Designing a minibinder against a Sphingomonas DUF4174 domain-containing protein

Let's begin with a phenylalanine that sits between two prolines. It lies in a loop of our target, a DUF4174 domain-containing protein from Sphingomonas, with a strand before it and a helix after.

Here is the target: MVILLAVALAASPTLAQMRWDRRVLIVAAPSPQDPELAEQRRILDNWTTKRDERDLTVVEIVGDQVRGAGDNAPALRRKFRLPPTFTAILIGKDGGENLRSAHPFPAVVLERTIDAMPMRRAGRR

And here is our 67-residue starting binder: MDFDEMYDKIYEYVKRYLRENGLDAEKLKRDKVFFVLNSDGSMRIFVLGFDLEIELSKEEAKKVLSA

Computed backbone of the complex, before any changes:
Amino acid sequence: MVILLAVALAASPTLAQMRWDRRVLIVAAPSPQDPELAEQRRILDNWTTKRDERDLTVVEIVGDQVRGAGDNAPALRRKFRLPPTFTAILIGKDGGENLRSAHPFPAVVLERTIDAMPMRRAGRR
Amino acid sequence: MDFDEMYDKIYEYVKRYLRENGLDAEKLKRDKVFFVLNSDGSMRIFVLGFDLEIELSKEEAKKVLSA
Repeated sequence: MVILLAVALAASPTLAQMRWDRRVLIVAAPSPQDPELAEQRRILDNWTTKRDERDLTVVEIVGDQVRGAGDNAPALRRKFRLPPTFTAILIGKDGGENLRSAHPFPAVVLERTIDAMPMRRAGRR
Repeated sequence: MDFDEMYDKIYEYVKRYLRENGLDAEKLKRDKVFFVLNSDGSMRIFVLGFDLEIELSKEEAKKVLSA
């Protein structure tokens, strides 16, 4: 009998490992109590189906904690030159930064931006 | 050019665009302006309070960002 241990330790992939597979929405905030973070979360929670259809992974960077990616917070903050305030960044499957804002992205902005990307326009996910 | 400088240039461009098109630029809010810089250098700007999307060619985007 072969018991395949379900890897409950799902080490999140790094951004580099997600390239060509996932689009990434970086949501960076200075603290868990940031009201812009709360608003971005609310928008994303109401947009789950369309988010999944577009292969979008949400990576939160809150203080020194990272959720959704295996990278560490200092490395990501340097890579994207994140200020100490709320920042959201949309990254295409090619790893390129497509959209950046100091305010939460409305779902319509995310949807239209992703749907304009070359892979998406060509009928691929 | 850092993001805040780029955003400020885009925001000022949107104000001019609204005025040139007879729209009330005084109603423009900073949290309602978003932009996409495409890999080919072209740009799309979302102006949510006006239901407006502005598409800039690579050359137009360069001009806005270098103003």

That target residue is Phe105. Every effect on binding I describe is estimated from modeled structures, and none has been tested by experiment. Each step makes replacements in the working design, meaning the best binder so far. At the outset, that binder cannot be placed reliably on the target.

Step 1. We change the binder's aspartate 31 to methionine, in a loop, and glutamate 53 to proline, in the third strand. The predicted effect is negative. Proline generally suits strands poorly, but neither design has a trustworthy placement, so contacts cannot explain the result. We keep the starting sequence.

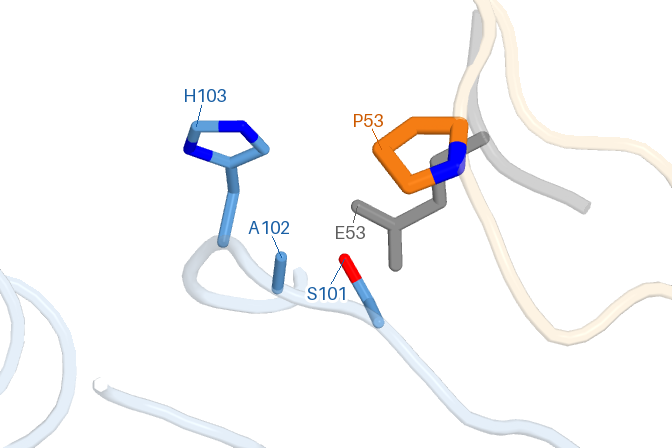
Glutamate 53 to proline, with the old binder overlaid on the new pose, the old side chain gray, the new one orange, and target Ser101, Ala102 and His103 blue. Here and below, any dashes link polar atoms that lie close in one sampled model; the text counts only contacts that most of the models share.

Step 2. Phenylalanine 46 to serine, in the binder's second strand, is predicted to impair binding. An aromatic ring gives way to a small polar group, but with both placements uncertain, I can't point to a lost contact. Phe46 stays.

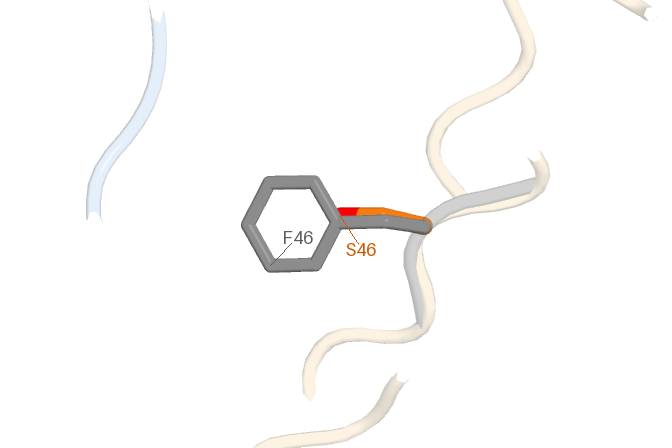
Phenylalanine 46 to serine, with the old binder overlaid on the new pose and no target residue near enough to draw.

Step 3. Leucine 37 to asparagine, in the first strand, gives a predicted gain. The binder now has a credible position, where its Asn37 just brushes target Asn98. A polar amide may suit that neighbor better than leucine does, though so light a contact is only a partial explanation. Asn37 enters the working design.

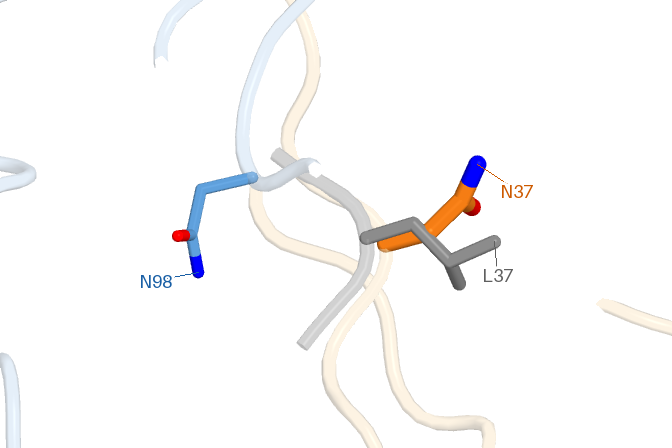
Leucine 37 to asparagine, beside target Asn98.

Step 4. Now take valine 36 to leucine, in the first strand, with leucine 48 to tryptophan, in a loop. The predicted loss is large. Val36 rested against target Leu99 and Thr113, and Leu48 against Pro106 and Val109; the variant has no dependable placement. Both side chains grow, so crowding is plausible at either, and we keep neither.

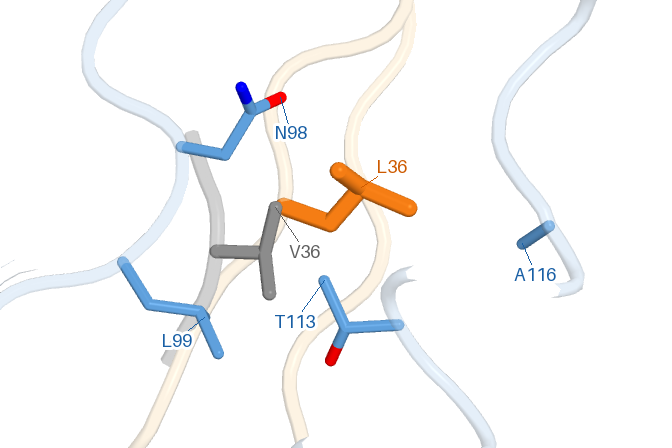
Valine 36 to leucine, among target Asn98, Leu99, Thr113 and Ala116.

Step 5. Aspartate 31 to serine, paired with valine 47 to leucine, has a negative predicted effect. Binder residue 31 lies against target His103 before and after, while residue 47, in the second strand, makes no consistent target contact in either form. The contacts leave this unexplained, and we drop the pair.

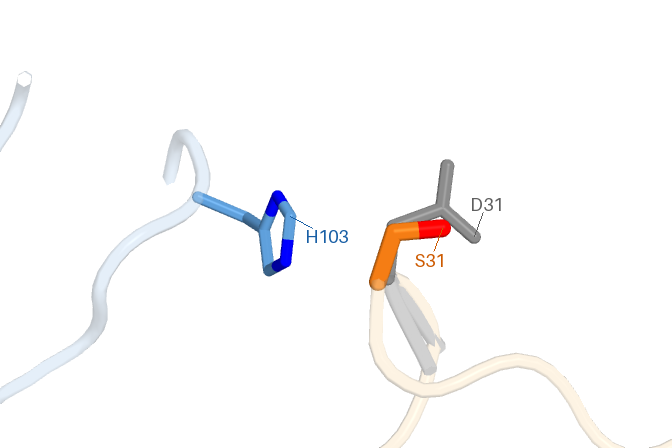
Aspartate 31 to serine, next to target His103.

Step 6. Phenylalanine 46 to glutamate is predicted to impair binding severely. The ring lay against Val109 and Arg112 on the target helix, and without it the placement becomes uncertain. You might expect glutamate to pair with arginine, but this spot seems to prefer a ring covering nonpolar surface. We retain Phe46.

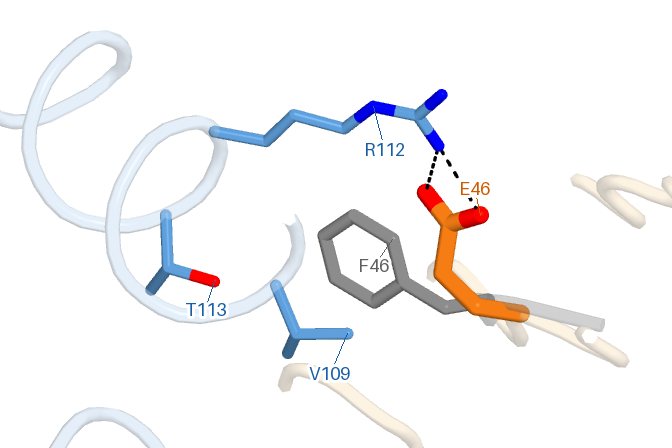
Phenylalanine 46 to glutamate, with target Val109, Arg112 and Thr113.

Step 7. Aspartate 31 to tyrosine and valine 36 to phenylalanine together bring a large predicted loss. Asp31 met target His103, and Val36 met Leu99 and Thr113; now no contacts can be trusted. Extra bulk at 36 is again a suspect, again with a second replacement clouding the picture. Both are discarded.

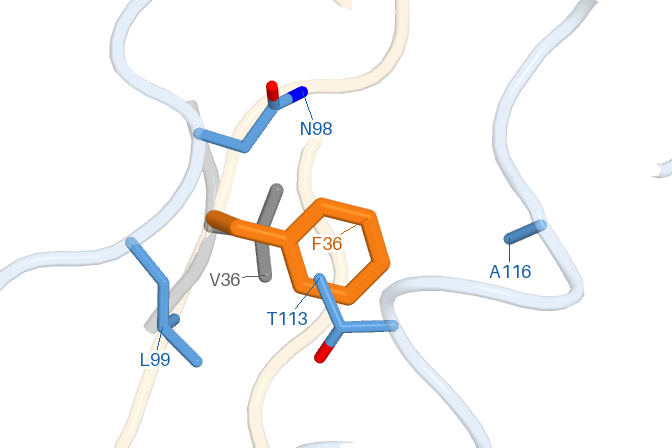
Valine 36 to phenylalanine, among target Asn98, Leu99, Thr113 and Ala116.

Step 8. We try phenylalanine 46 to leucine with leucine 48 to methionine, and the predicted effect is strongly negative. Both original residues touched target Val109, and the variant no longer settles convincingly. Since both replacements are hydrophobic, shape probably matters here as well as greasiness. The working design stands.

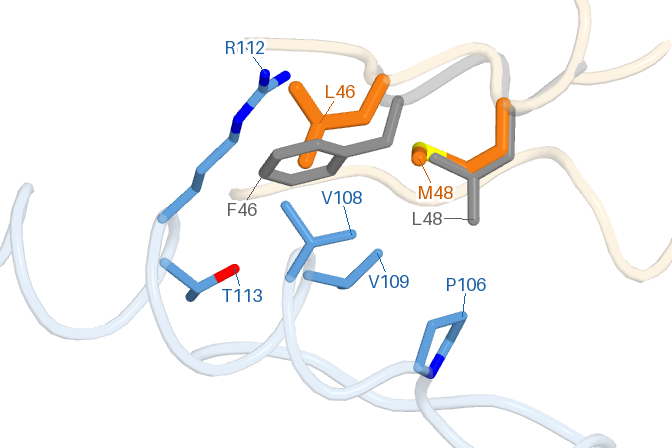
Leucine 48 to methionine and phenylalanine 46 to leucine, with target Pro106, Val108, Val109, Arg112 and Thr113.

Step 9. Phenylalanine 34 to valine, in the first strand, produces a large predicted loss. Here we meet our opening loop: binder Phe34 nestles against target Ser101, Pro104, Phe105 and Pro106, along with Val109. Valine is presumably too short to span that surface, and the placement turns unreliable. Phe34 remains.

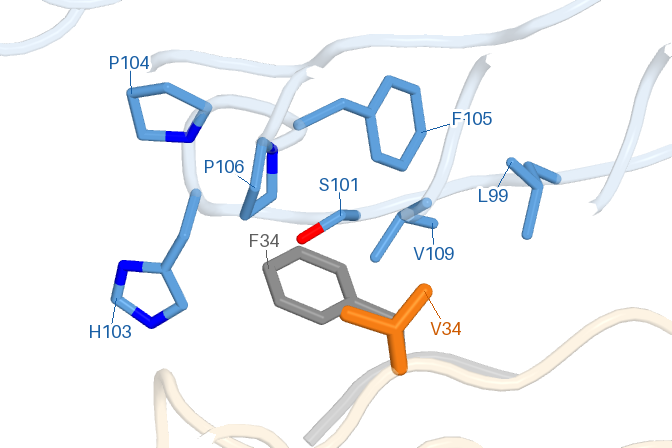
Phenylalanine 34 to valine, overlaid on the earlier design's pose, with target Leu99, Ser101, His103, Pro104, Phe105, Pro106 and Val109.

Step 10. Isoleucine 10 to valine, in the first helix, leaves predicted binding essentially unchanged. Neither side chain touches the target consistently, which may be why trimming one carbon matters so little. We continue with Ile10.

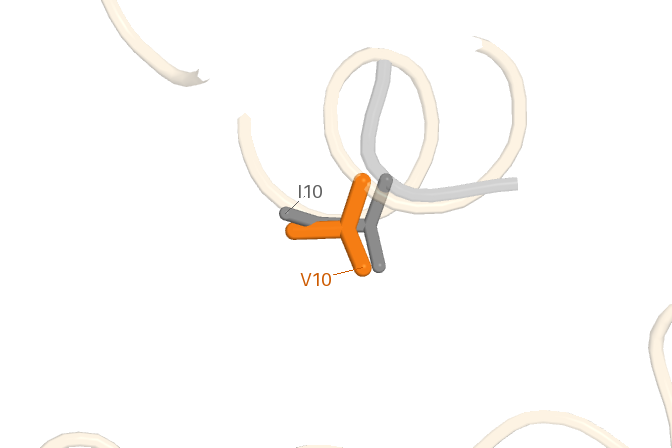
Isoleucine 10 to valine, with no target residue near enough to draw.

Step 11. Valine 36 to alanine is predicted to improve binding greatly. Alanine still contacts target Leu99 and Thr113, and next door, binder Asn37 gains a backbone hydrogen bond to target Asn98. My reading is that a smaller side chain lets the two strands sit closer, which also fits the variants carrying leucine or phenylalanine here. We carry Ala36 forward.

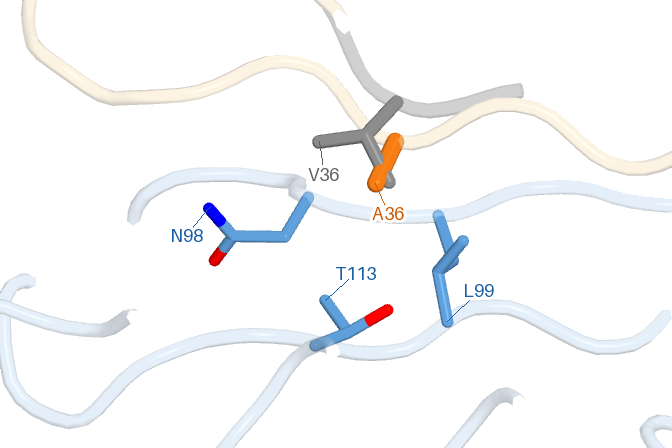
Valine 36 to alanine, with target Asn98, Leu99 and Thr113.

Step 12. For phenylalanine 46 to leucine, this time alone, the predicted loss is large. We trade the ring's contacts with target Val109 and Arg112 for an uncertain placement. Taken with serine and glutamate, this suggests that the flat aromatic face itself matters, and Phe46 is kept.

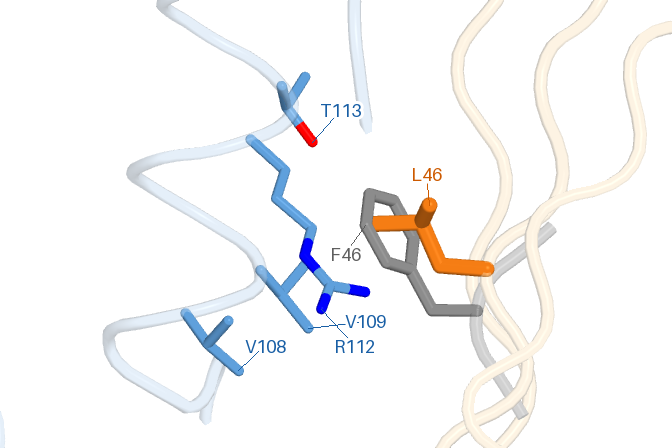
Phenylalanine 46 to leucine, with target Val108, Val109, Arg112 and Thr113.

Step 13. Phenylalanine 34 to methionine comes with serine 39 to phenylalanine, in a loop. The predicted effect is strongly negative. Met34 keeps target Phe105, Pro106 and Val109, but exchanges Ser101 and Pro104 for His103; binder Phe3 also loses Ser101. Phe39 leans on target Pro118, which serine only grazed. Despite that fuller contact, we set the pair aside, unable to divide the blame.

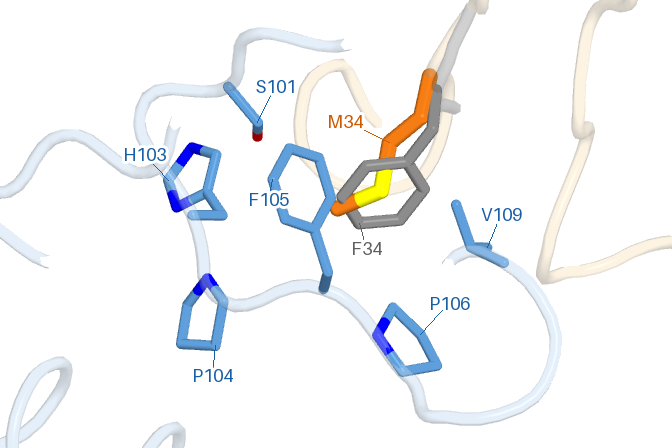
Phenylalanine 34 to methionine, with target Ser101, His103, Pro104, Phe105, Pro106 and Val109.

Step 14. Phenylalanine 34 to leucine is predicted to impair binding sharply. The broad contact around target Phe105 gives way to a doubtful placement. Aromatic rings often stack well on prolines, and leucine, like valine, may be unable to reproduce that fit. We stay with phenylalanine.

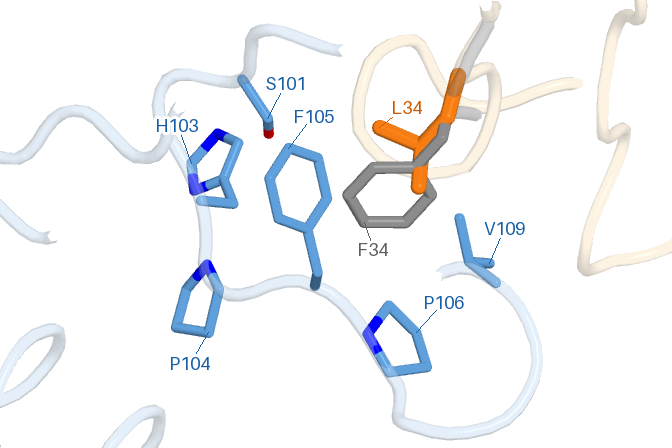
Phenylalanine 34 to leucine, with target Ser101, His103, Pro104, Phe105, Pro106 and Val109.

Step 15. Combining phenylalanine 34 to histidine with asparagine 37 to glutamine gives a large predicted loss. Phe34 covered the target loop and Asn37 hydrogen-bonded to target Asn98; the variant cannot be positioned with confidence. The smaller, more polar ring or the longer amide could be responsible, and we adopt neither.

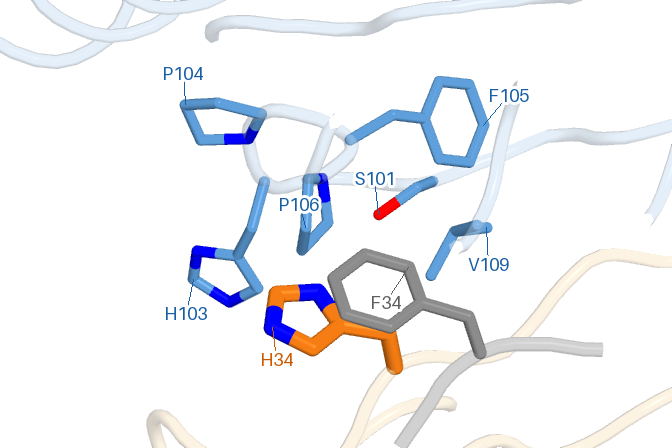
Phenylalanine 34 to histidine, with target Ser101, His103, Pro104, Phe105, Pro106 and Val109.

Step 16. We change asparagine 38 to phenylalanine, in the first strand, and leucine 48 to threonine. The predicted effect is positive. Asn38 had no lasting target contact, whereas Phe38 reaches Thr113 and Ala116 on the target helix. Thr48 only skims Pro106 and Val109, where leucine sat firmly, and binder Glu53 loses its packing against target Arg112. The new ring may outweigh those losses, though neither replacement is tested alone. Both join the working design.

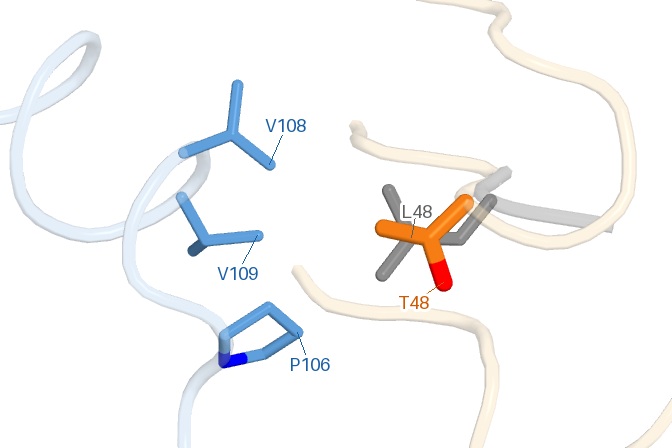
Leucine 48 to threonine, with target Pro106, Val108 and Val109.

Step 17. Phenylalanine 34 to methionine, now with arginine 44 to lysine in the second strand, yields a predicted loss. Lysine grazes target Arg112 and Ala116 just as arginine did, and binder Glu53 regains its packing on Arg112. Met34 again gives up target Ser101 and Pro104 for His103, making it the likelier cause, though it isn't isolated. We decline both.

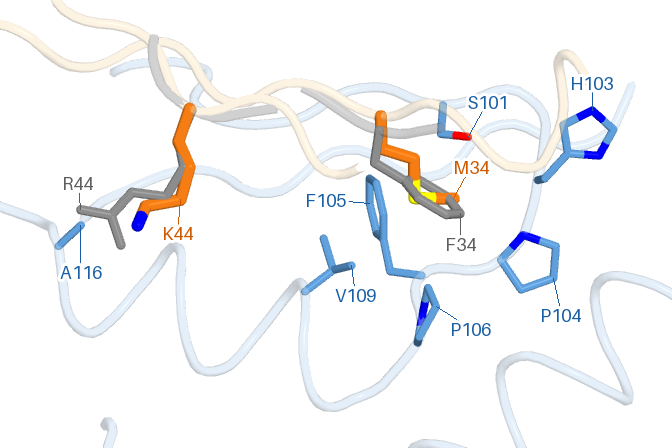
Phenylalanine 34 to methionine and arginine 44 to lysine, with target Ser101, His103, Pro104, Phe105, Pro106, Val109 and Ala116.

So our best design is the one from step 16, carrying Ala36, Asn37, Phe38 and Thr48. It shows a large predicted gain over the start, with a confidently modeled interface.

Here is its sequence: MDFDEMYDKIYEYVKRYLRENGLDAEKLKRDKVFFANFSDGSMRIFVTGFDLEIELSKEEAKKVLSA

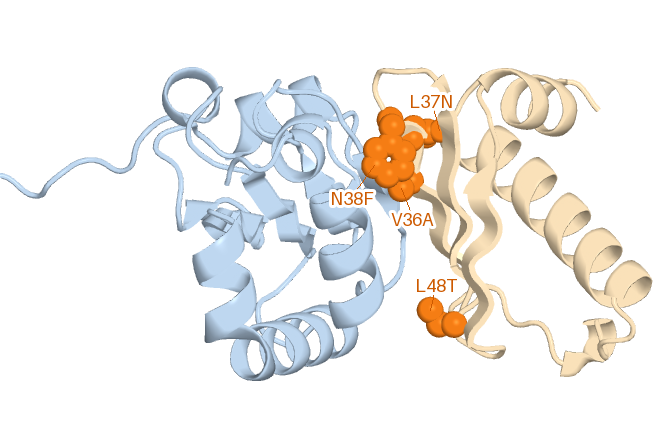
The whole final complex, with the target pale blue, the binder pale orange, and side chains that differ from the start as orange spheres.

What, then, does this target want? The predictions favor a binder strand that pairs with the target's, with asparagine at binder position 37 bonded backbone to backbone with target Asn98. Beside it, they favor a small alanine at 36, facing Leu99 and Thr113. They favor phenylalanine at 34, against the Phe105 loop, and at 46, against Val109 and Arg112. Phenylalanine at 38, over Thr113 and Ala116, is favored in combination with threonine at 48. Around this core in the final model, binder Phe3 meets target Arg100, Asp31 meets His103, and Glu53 forms a salt bridge with Arg112, though none of their contributions is isolated.

The predictions argue against giving up the ring at 34 or 46, even for a hydrophobic residue like leucine, and, less directly, against bulk at 36. What they favor is a closely fitting strand with aromatic rings around it.